# Side-chain replacements in a nanobody against a stress-response A/B barrel protein

A cysteine on a helix marks the site studied here, which also spans loops and strands of a stress-response A/B barrel domain-containing protein from Nyssaceae. The binder is a nanobody of 117 residues. All structures and effects on binding are inferred by computation, and none has been observed.

Target sequence: MGKFRSITLIKLKEGDREEECVRMLEEQAKAKGLVIKSIEIEIGEDKITPEPLRHGFTHILMITFHTKEDFVAYRCDPKNAKFPSALSKSIEDLLIFNYEAVEL

Starting nanobody: QVQLQESGGGLVQPGGSLRLSCAASGSVSRFSNMGWYRQAPGKQREPVAISSILGFTWYAEPVKGRFTISRDNAQNKVYLQMNSLKPEDTAVYYCWLYNVIGGDESWGQGTQVTVSS

Structure prediction before any mutation:
Amino acid sequence: MGKFRSITLIKLKEGDREEECVRMLEEQAKAKGLVIKSIEIEIGEDKITPEPLRHGFTHILMITFHTKEDFVAYRCDPKNAKFPSALSKSIEDLLIFNYEAVEL
Amino acid sequence: QVQLQESGGGLVQPGGSLRLSCAASGSVSRFSNMGWYRQAPGKQREPVAISSILGFTWYAEPVKGRFTISRDNAQNKVYLQMNSLKPEDTAVYYCWLYNVIGGDESWGQGTQVTVSS
């Protein structure tokens, strides 16, 4: 069974708080990684693509799950359903894309 | 601001059924989770069923197979069909909505469900 991947592109509002927001996401991801050992979390900032070509999205959060069931459990769990308040207020928009990877 | 209006609670005998409804109005985001929590006397409020923005559903273990959550995104409504009710399901049931962008959490006033002979 291929891995299931969840991608969230994040459009952060303009400001100097991107690093703080990323750190909060990293801390939450590390805590969940200690509890949910079947997940891998990657966070990144696009510092290469000009804004019009990335449609204003600034950051990517990518989570790899062993199964779709693990993804559903993670996303629906009330303990995982909320961002920290400061981060939530810094988000302008999201783009969510989920897929089951095909190994070639 | 989001306002939530519950209905459908009441008194029912063990083995009976009830259907809870909740209508959301106001600033409901397309990135919202909706669902139901409950609180029995002397206990903490606990999640019962959640319908995510992706259409996946989550159920607390004690209600799996008996309760079904459904959602009407066009009308911003969420429903909880409760079958095979047991006395331990007695609680105040709260509609819940979380807007992922902005981080706003909203609660209904609650509707009493009582399962008793």

Numbering is sequential along each chain and follows no antibody scheme. Replacements are always in the binder, and each candidate is compared with the parent, the best design so far.

## 1. Positions 56 and 102

The first candidate has F to Y at position 56 in CDR2 and G to F at position 102 in CDR3. F56 rests on target F71, V72 and C76, while G102 forms a backbone-to-backbone hydrogen bond with target S88.

The pair is expected to reduce affinity sharply, and no reliable pose emerges. A large ring may not fit where glycine brings the backbones together.

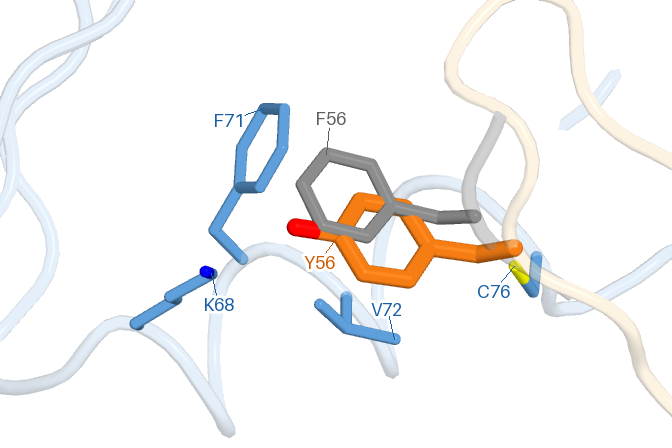
F to Y at position 56 near target F71, V72 and C76, with the old side chain gray, the new one orange and target residues blue. The close-ups each come from a single predicted structure, whose polar contacts are dashed; the description keeps to bonds found in a majority of the models.

## 2. Positions 56 and 58

F to V at position 56 accompanies W to R at position 58. Both original rings touch target C76, and F56 also meets F71 and V72.

A large loss of affinity is predicted, again with an uncertain pose. Removing both rings probably leaves the helix's nonpolar surface poorly covered.

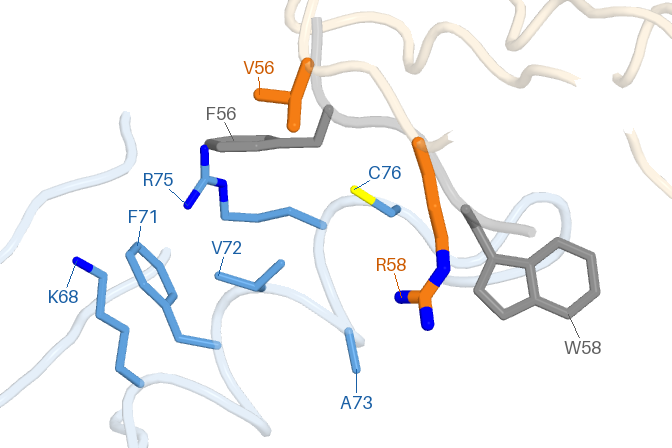
F to V at position 56 and W to R at position 58, near target F71, V72, R75 and C76.

## 3. Positions 30 and 103

The replacements are R to Y at position 30 in CDR1 and G to D at position 103. R30 forms a salt bridge with target D93, and G103 grazes target S88.

Affinity is expected to fall, and the binder cannot be placed reliably. Tyrosine lacks the charge to pair with D93, which may contribute.

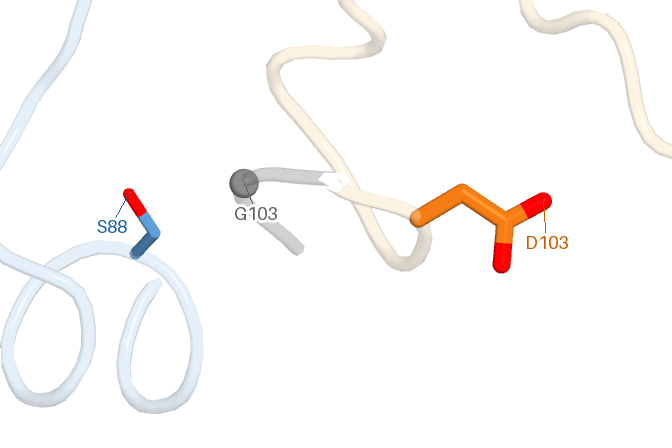
G to D at position 103 near target S88, with the candidate laid onto the parent's pose.

## 4. Positions 58 and 98

W to R at position 58 is combined with Y to D at position 98 in CDR3. W58 touches target C76. Y98 lies against target A81 and K82 and hydrogen-bonds to the F83 backbone.

This candidate is expected to reduce affinity and has no dependable pose. Aspartate is probably too short to stand in for tyrosine.

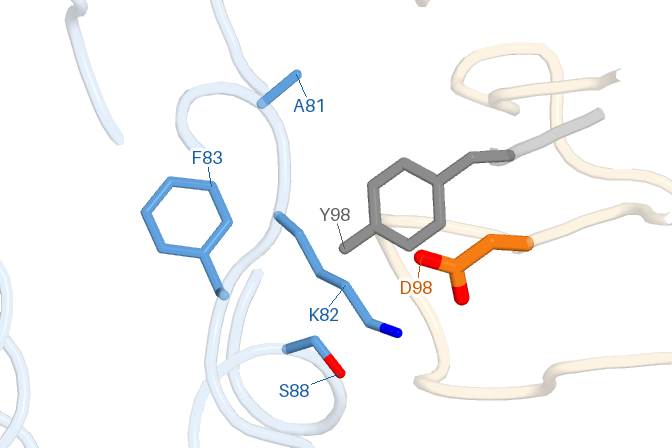
Y to D at position 98, near target A81, K82, F83 and S88.

## 5. Positions 52 and 58

CDR2 receives S to D at position 52 and W to F at position 58. S52 has no stable partner, and W58 touches target C76.

Together they are expected to enhance affinity, and the candidate becomes the parent. D52 forms a salt bridge with target R75, which binder F56 now also touches. F58 settles on target P78, while binder I50 leaves it. The new charge pair and the ring against proline may both help.

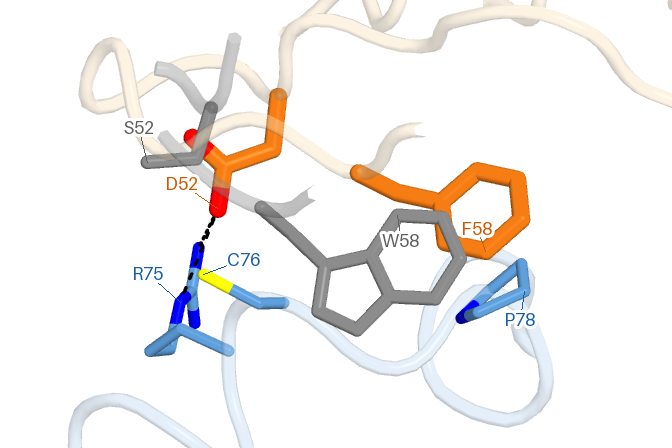
S to D at position 52 and W to F at position 58, with target R75, C76 and P78.

## 6. Positions 53 and 56

Next come I to F at position 53 and F to Y at position 56. I53 only brushes target R75 and I96, while F56 contacts target F71, R75 and C76.

Predicted affinity rises, and both replacements are carried forward. F53 lies against target I96, and Y56 adds V72 to its contacts. Fuller nonpolar coverage is a plausible reason. Since Y56 is accommodated here, F102 becomes the likelier problem in the first candidate, although the parents differ.

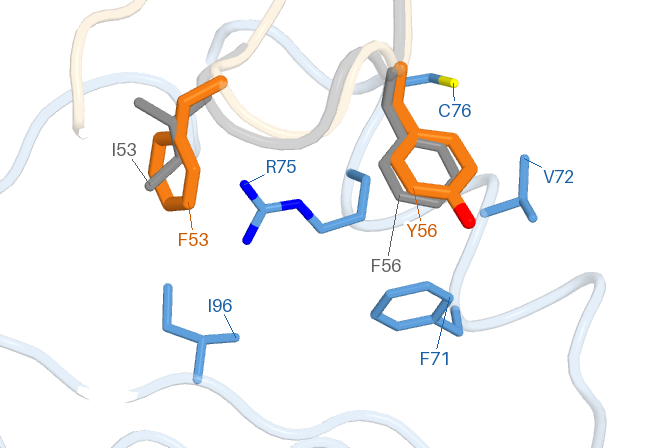
I to F at position 53 and F to Y at position 56, with target F71, V72, R75, C76 and I96.

## 7. Positions 58 and 103

This candidate has F to D at position 58 and G to N at position 103. F58 covers target P78, and G103 skims target S88.

The pair is expected to reduce affinity greatly. N103 reaches target S85 and S88, while D58 moves to C76, which binder Y56 loses. A carboxylate against this largely nonpolar patch may be costly to strip of water.

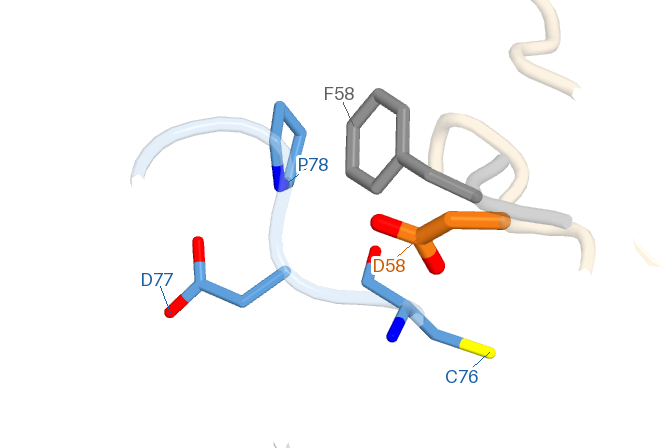
F to D at position 58, near target C76, D77 and P78.

## 8. Positions 31 and 100

F to A at position 31 is paired with V to R at position 100. F31 rests on target L94 and I96. V100 touches target F83, and its backbone hydrogen-bonds to S88.

Weaker binding is predicted. A31 has no lasting contact, and R100 keeps F83 but approaches target R75. Lost hydrophobic contact and repulsion between the arginines could each contribute.

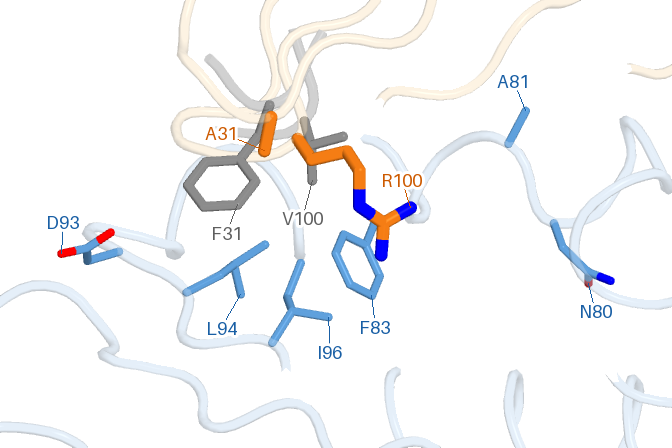
F to A at position 31 and V to R at position 100, with target F83, L94 and I96.

## 9. Positions 58 and 105

The replacements are F to W at position 58 and E to Q at position 105. F58 sits on target P78, and E105 forms a salt bridge with target K82.

They are expected to reduce affinity. W58 spans target C76 and P78, but neutral Q105 hardly reaches K82. The broader ring apparently does not offset the lost charge pair, or is itself a poorer fit.

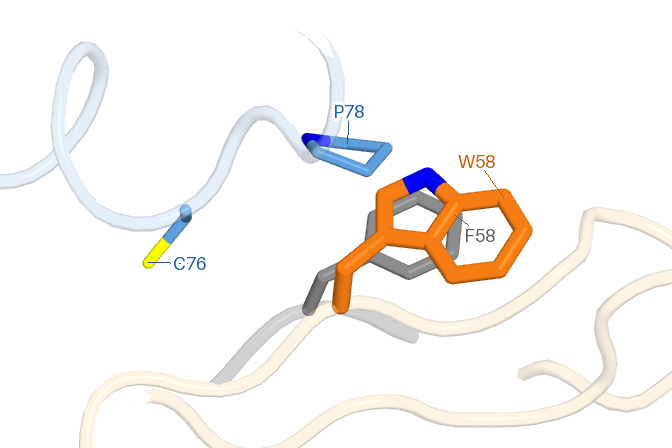
F to W at position 58, with target C76 and P78.

## 10. Positions 31 and 98

Here F to I at position 31 joins Y to V at position 98. F31 covers target L94 and I96. Y98 touches target A81 and K82 and hydrogen-bonds to S88 and the F83 backbone.

The computed affinity drops. I31 only grazes its partners, and V98 keeps K82 alone. Both branched side chains seem to lack the necessary reach, and valine has no hydroxyl for hydrogen bonding.

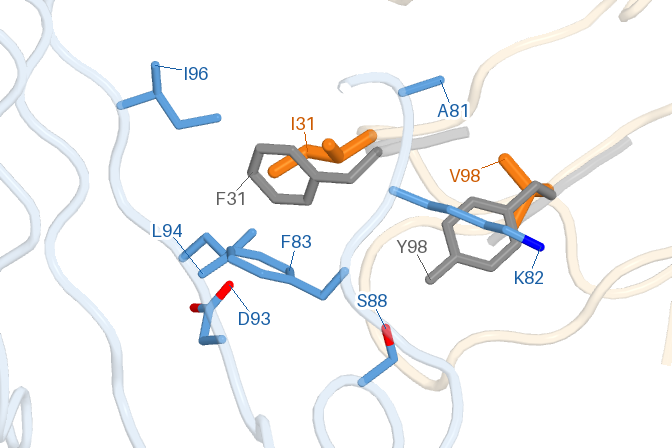
F to I at position 31 and Y to V at position 98, with target K82, F83, S88, L94 and I96.

## 11. Positions 57 and 100

T to V at position 57 comes with V to N at position 100. T57 lightly touches target C76. V100 contacts target F83 and bonds through its backbone to S88.

The combination is expected to enhance affinity and becomes the parent. V57 remains marginal, whereas N100 keeps valine's contacts and adds a hydrogen bond to the F83 backbone. Binder Y98 gains one to the target S85 backbone, I50 returns to P78, and D52 meets A81. Binder W96 and E105 both lose target K82. Better pairing with the target's backbone plausibly outweighs that loss.

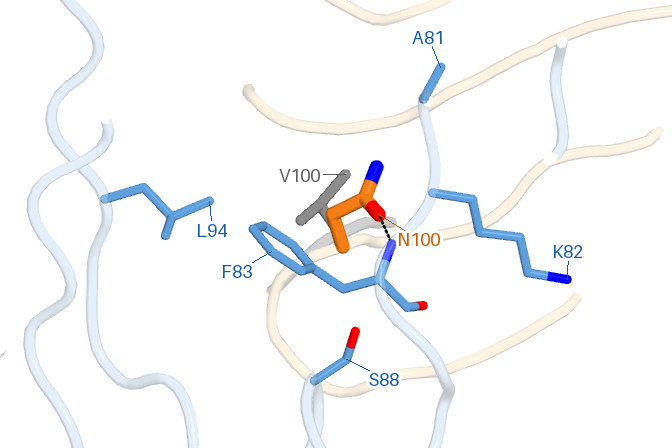
V to N at position 100, with target A81, K82, F83 and S88.

## 12. Positions 56 and 58

This candidate carries Y to E at position 56 and F to Y at position 58. Y56 spans target F71, V72, R75 and C76, and F58 rests on P78.

A decline in affinity is expected. Y58 keeps P78, but E56 retains only R75. An acid beside this arginine appears a poor substitute for a ring across the helix.

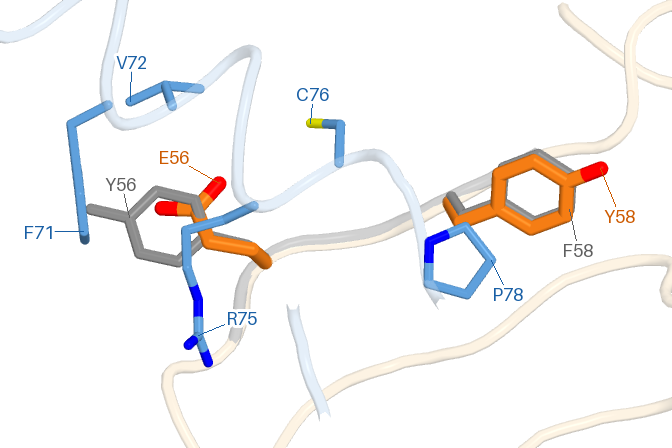
Y to E at position 56 and F to Y at position 58, with target F71, V72, R75, C76 and P78.

## 13. Positions 50 and 103

I to V at position 50 in CDR2 accompanies G to E at position 103. I50 touches target P78, and the G103 backbone hydrogen-bonds to target S85.

These replacements are expected to reduce affinity. The shorter V50 scarcely reaches P78, and E103 has no stable partner. The loop may need glycine's flexibility to approach S85.

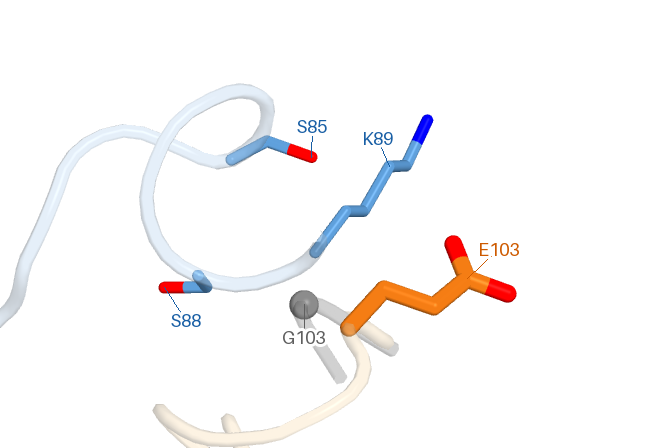
G to E at position 103, near target S85, S88 and K89.

## 14. Positions 54 and 98

The replacements are L to W at position 54 and Y to Q at position 98. L54 brushes target R75 and N98. Binder Y98 touches target K82 and hydrogen-bonds to S88 and the backbones of F83 and S85.

Predicted affinity falls steeply, and the pose is unresolved. Flexible glutamine may fail to reproduce tyrosine's network, and tryptophan may crowd CDR2.

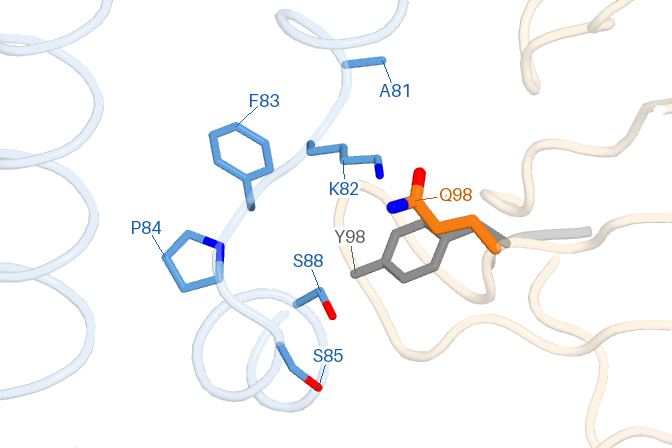
Y to Q at position 98, near target K82, F83, S85 and S88.

## 15. Positions 54 and 101

L to H at position 54 is combined with I to F at position 101. L54 skims target R75 and N98, while I101 lies along target I91, E92, D93 and L94.

The candidate is expected to reduce affinity substantially. H54 hydrogen-bonds to R75 and touches target I96, but F101 misses L94. Binder Y98 loses its bond to target S85, although E105 regains K82. With gains offsetting losses, the contacts do not explain so large a drop.

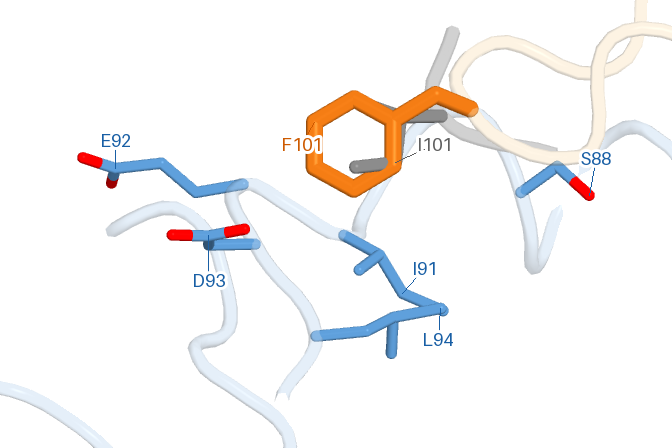
I to F at position 101, with target I91, E92, D93 and L94.

## 16. Positions 33 and 58

N to D at position 33 in CDR1 comes with F to K at position 58. N33 hydrogen-bonds to the target A81 backbone, and F58 covers P78.

Lower affinity is expected. K58 runs along target C76, D77 and P78 and bonds to the N80 backbone. D33 only grazes target K82, and binder N100 loses its bond to F83. Aspartate cannot donate a hydrogen bond as asparagine does, which may weaken the hold on this loop.

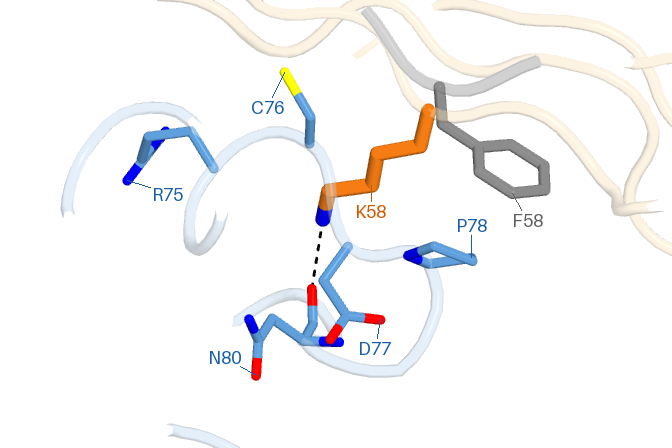
F to K at position 58, with target C76, D77, P78 and N80.

## 17. Positions 31 and 58

This candidate has F to I at position 31 and F to M at position 58. F31 contacts target L94 and I96, and F58 contacts P78.

The predicted loss of affinity is large. I31 keeps only L94. M58 spreads over target C76, D77 and P78, while binder I50 leaves P78 and Y98 loses its bond to S85. Aliphatic chains seem to fit these surfaces less well than flat rings.

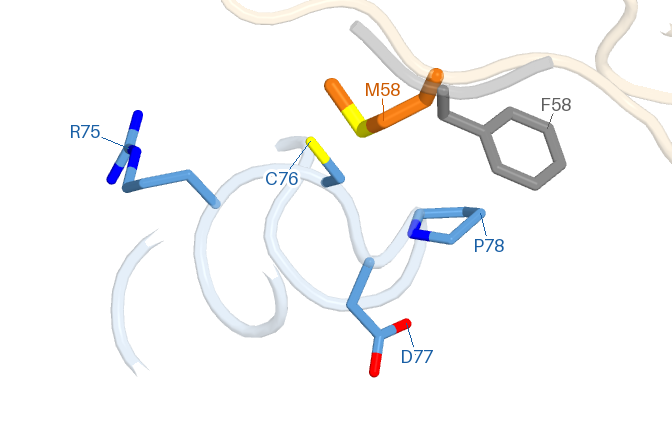
F to M at position 58, with target C76, D77 and P78.

## 18. Positions 98 and 102

CDR3 receives Y to G at position 98 and G to F at position 102. Y98 touches target K82 and hydrogen-bonds to F83, S85 and S88. G102 pairs with the S88 backbone.

The pair is expected to reduce affinity sharply. The pose shifts, with F102 among target I10, L25, L87, S88, I91 and L94 and G98 left without a partner. Binder N33 and D52 lose target A81. The new hydrophobic contacts apparently cannot repay the lost hydrogen bonds and altered fit.

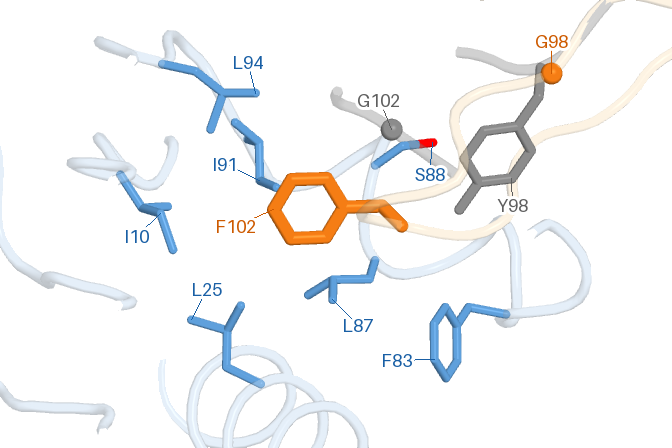
Y to G at position 98 and G to F at position 102 near target I10, L25, F83, L87, S88, I91 and L94, with the parent laid onto the new pose.

## 19. Positions 30 and 58

R to H at position 30 is paired with F to K at position 58. R30 forms a salt bridge with target D93, and F58 rests on P78.

Affinity is expected to decrease. H30 loses D93. K58 bonds to the target R75 backbone and touches C76, D77, P78 and A81, while binder I50 loses P78 and D52 loses A81. The missing salt bridge may contribute, and lysine may gain contacts at its neighbours' expense.

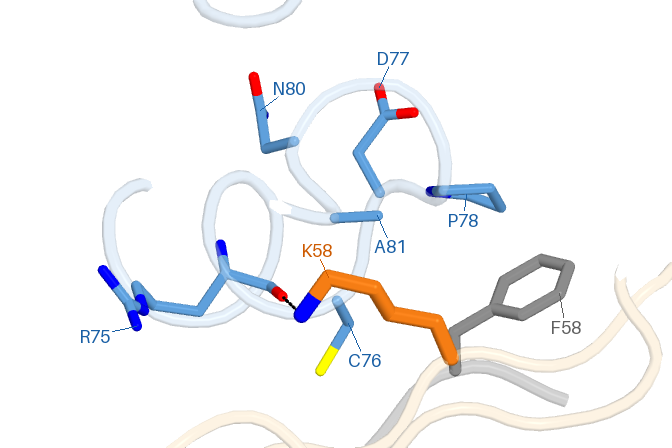
F to K at position 58, with target R75, C76, D77, P78 and A81.

## The final design and what the target favors

Candidate 11 is the best overall, with a confidently modelled interface and much higher predicted affinity than the start. It carries D52, F53, Y56, V57, F58 and N100.

Final nanobody: QVQLQESGGGLVQPGGSLRLSCAASGSVSRFSNMGWYRQAPGKQREPVAISDFLGYVFYAEPVKGRFTISRDNAQNKVYLQMNSLKPEDTAVYYCWLYNNIGGDESWGQGTQVTVSS

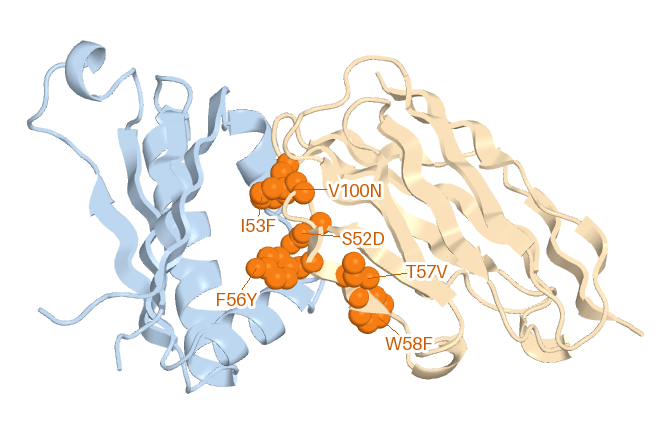
The whole final complex, with the target pale blue, the binder pale orange and side chains that differ from the start as orange spheres.

Because replacements come in pairs, preferences at single positions are inferences. The predictions favor aromatic rings on the target's nonpolar patches: binder F31 on L94 and I96, F53 on I96, Y56 across F71, V72, R75 and C76, and F58 on P78. Isoleucine suits position 50 beside P78 and position 101 along the target's I91 to L94 stretch.

Favored charges have specific partners, with binder R30 facing target D93 and binder D52 facing target R75. The target segment from A81 to S88 calls for hydrogen bonds, supplied by the side chains of binder N33, Y98 and N100 and the backbones of G102 and G103.

The predictions argue against shrinking the rings at positions 31, 56 and 98, adding side chains at 102 or 103, or placing a positive charge at 100. Charged or flexible residues at 58 also fare poorly, even when they touch more of the target.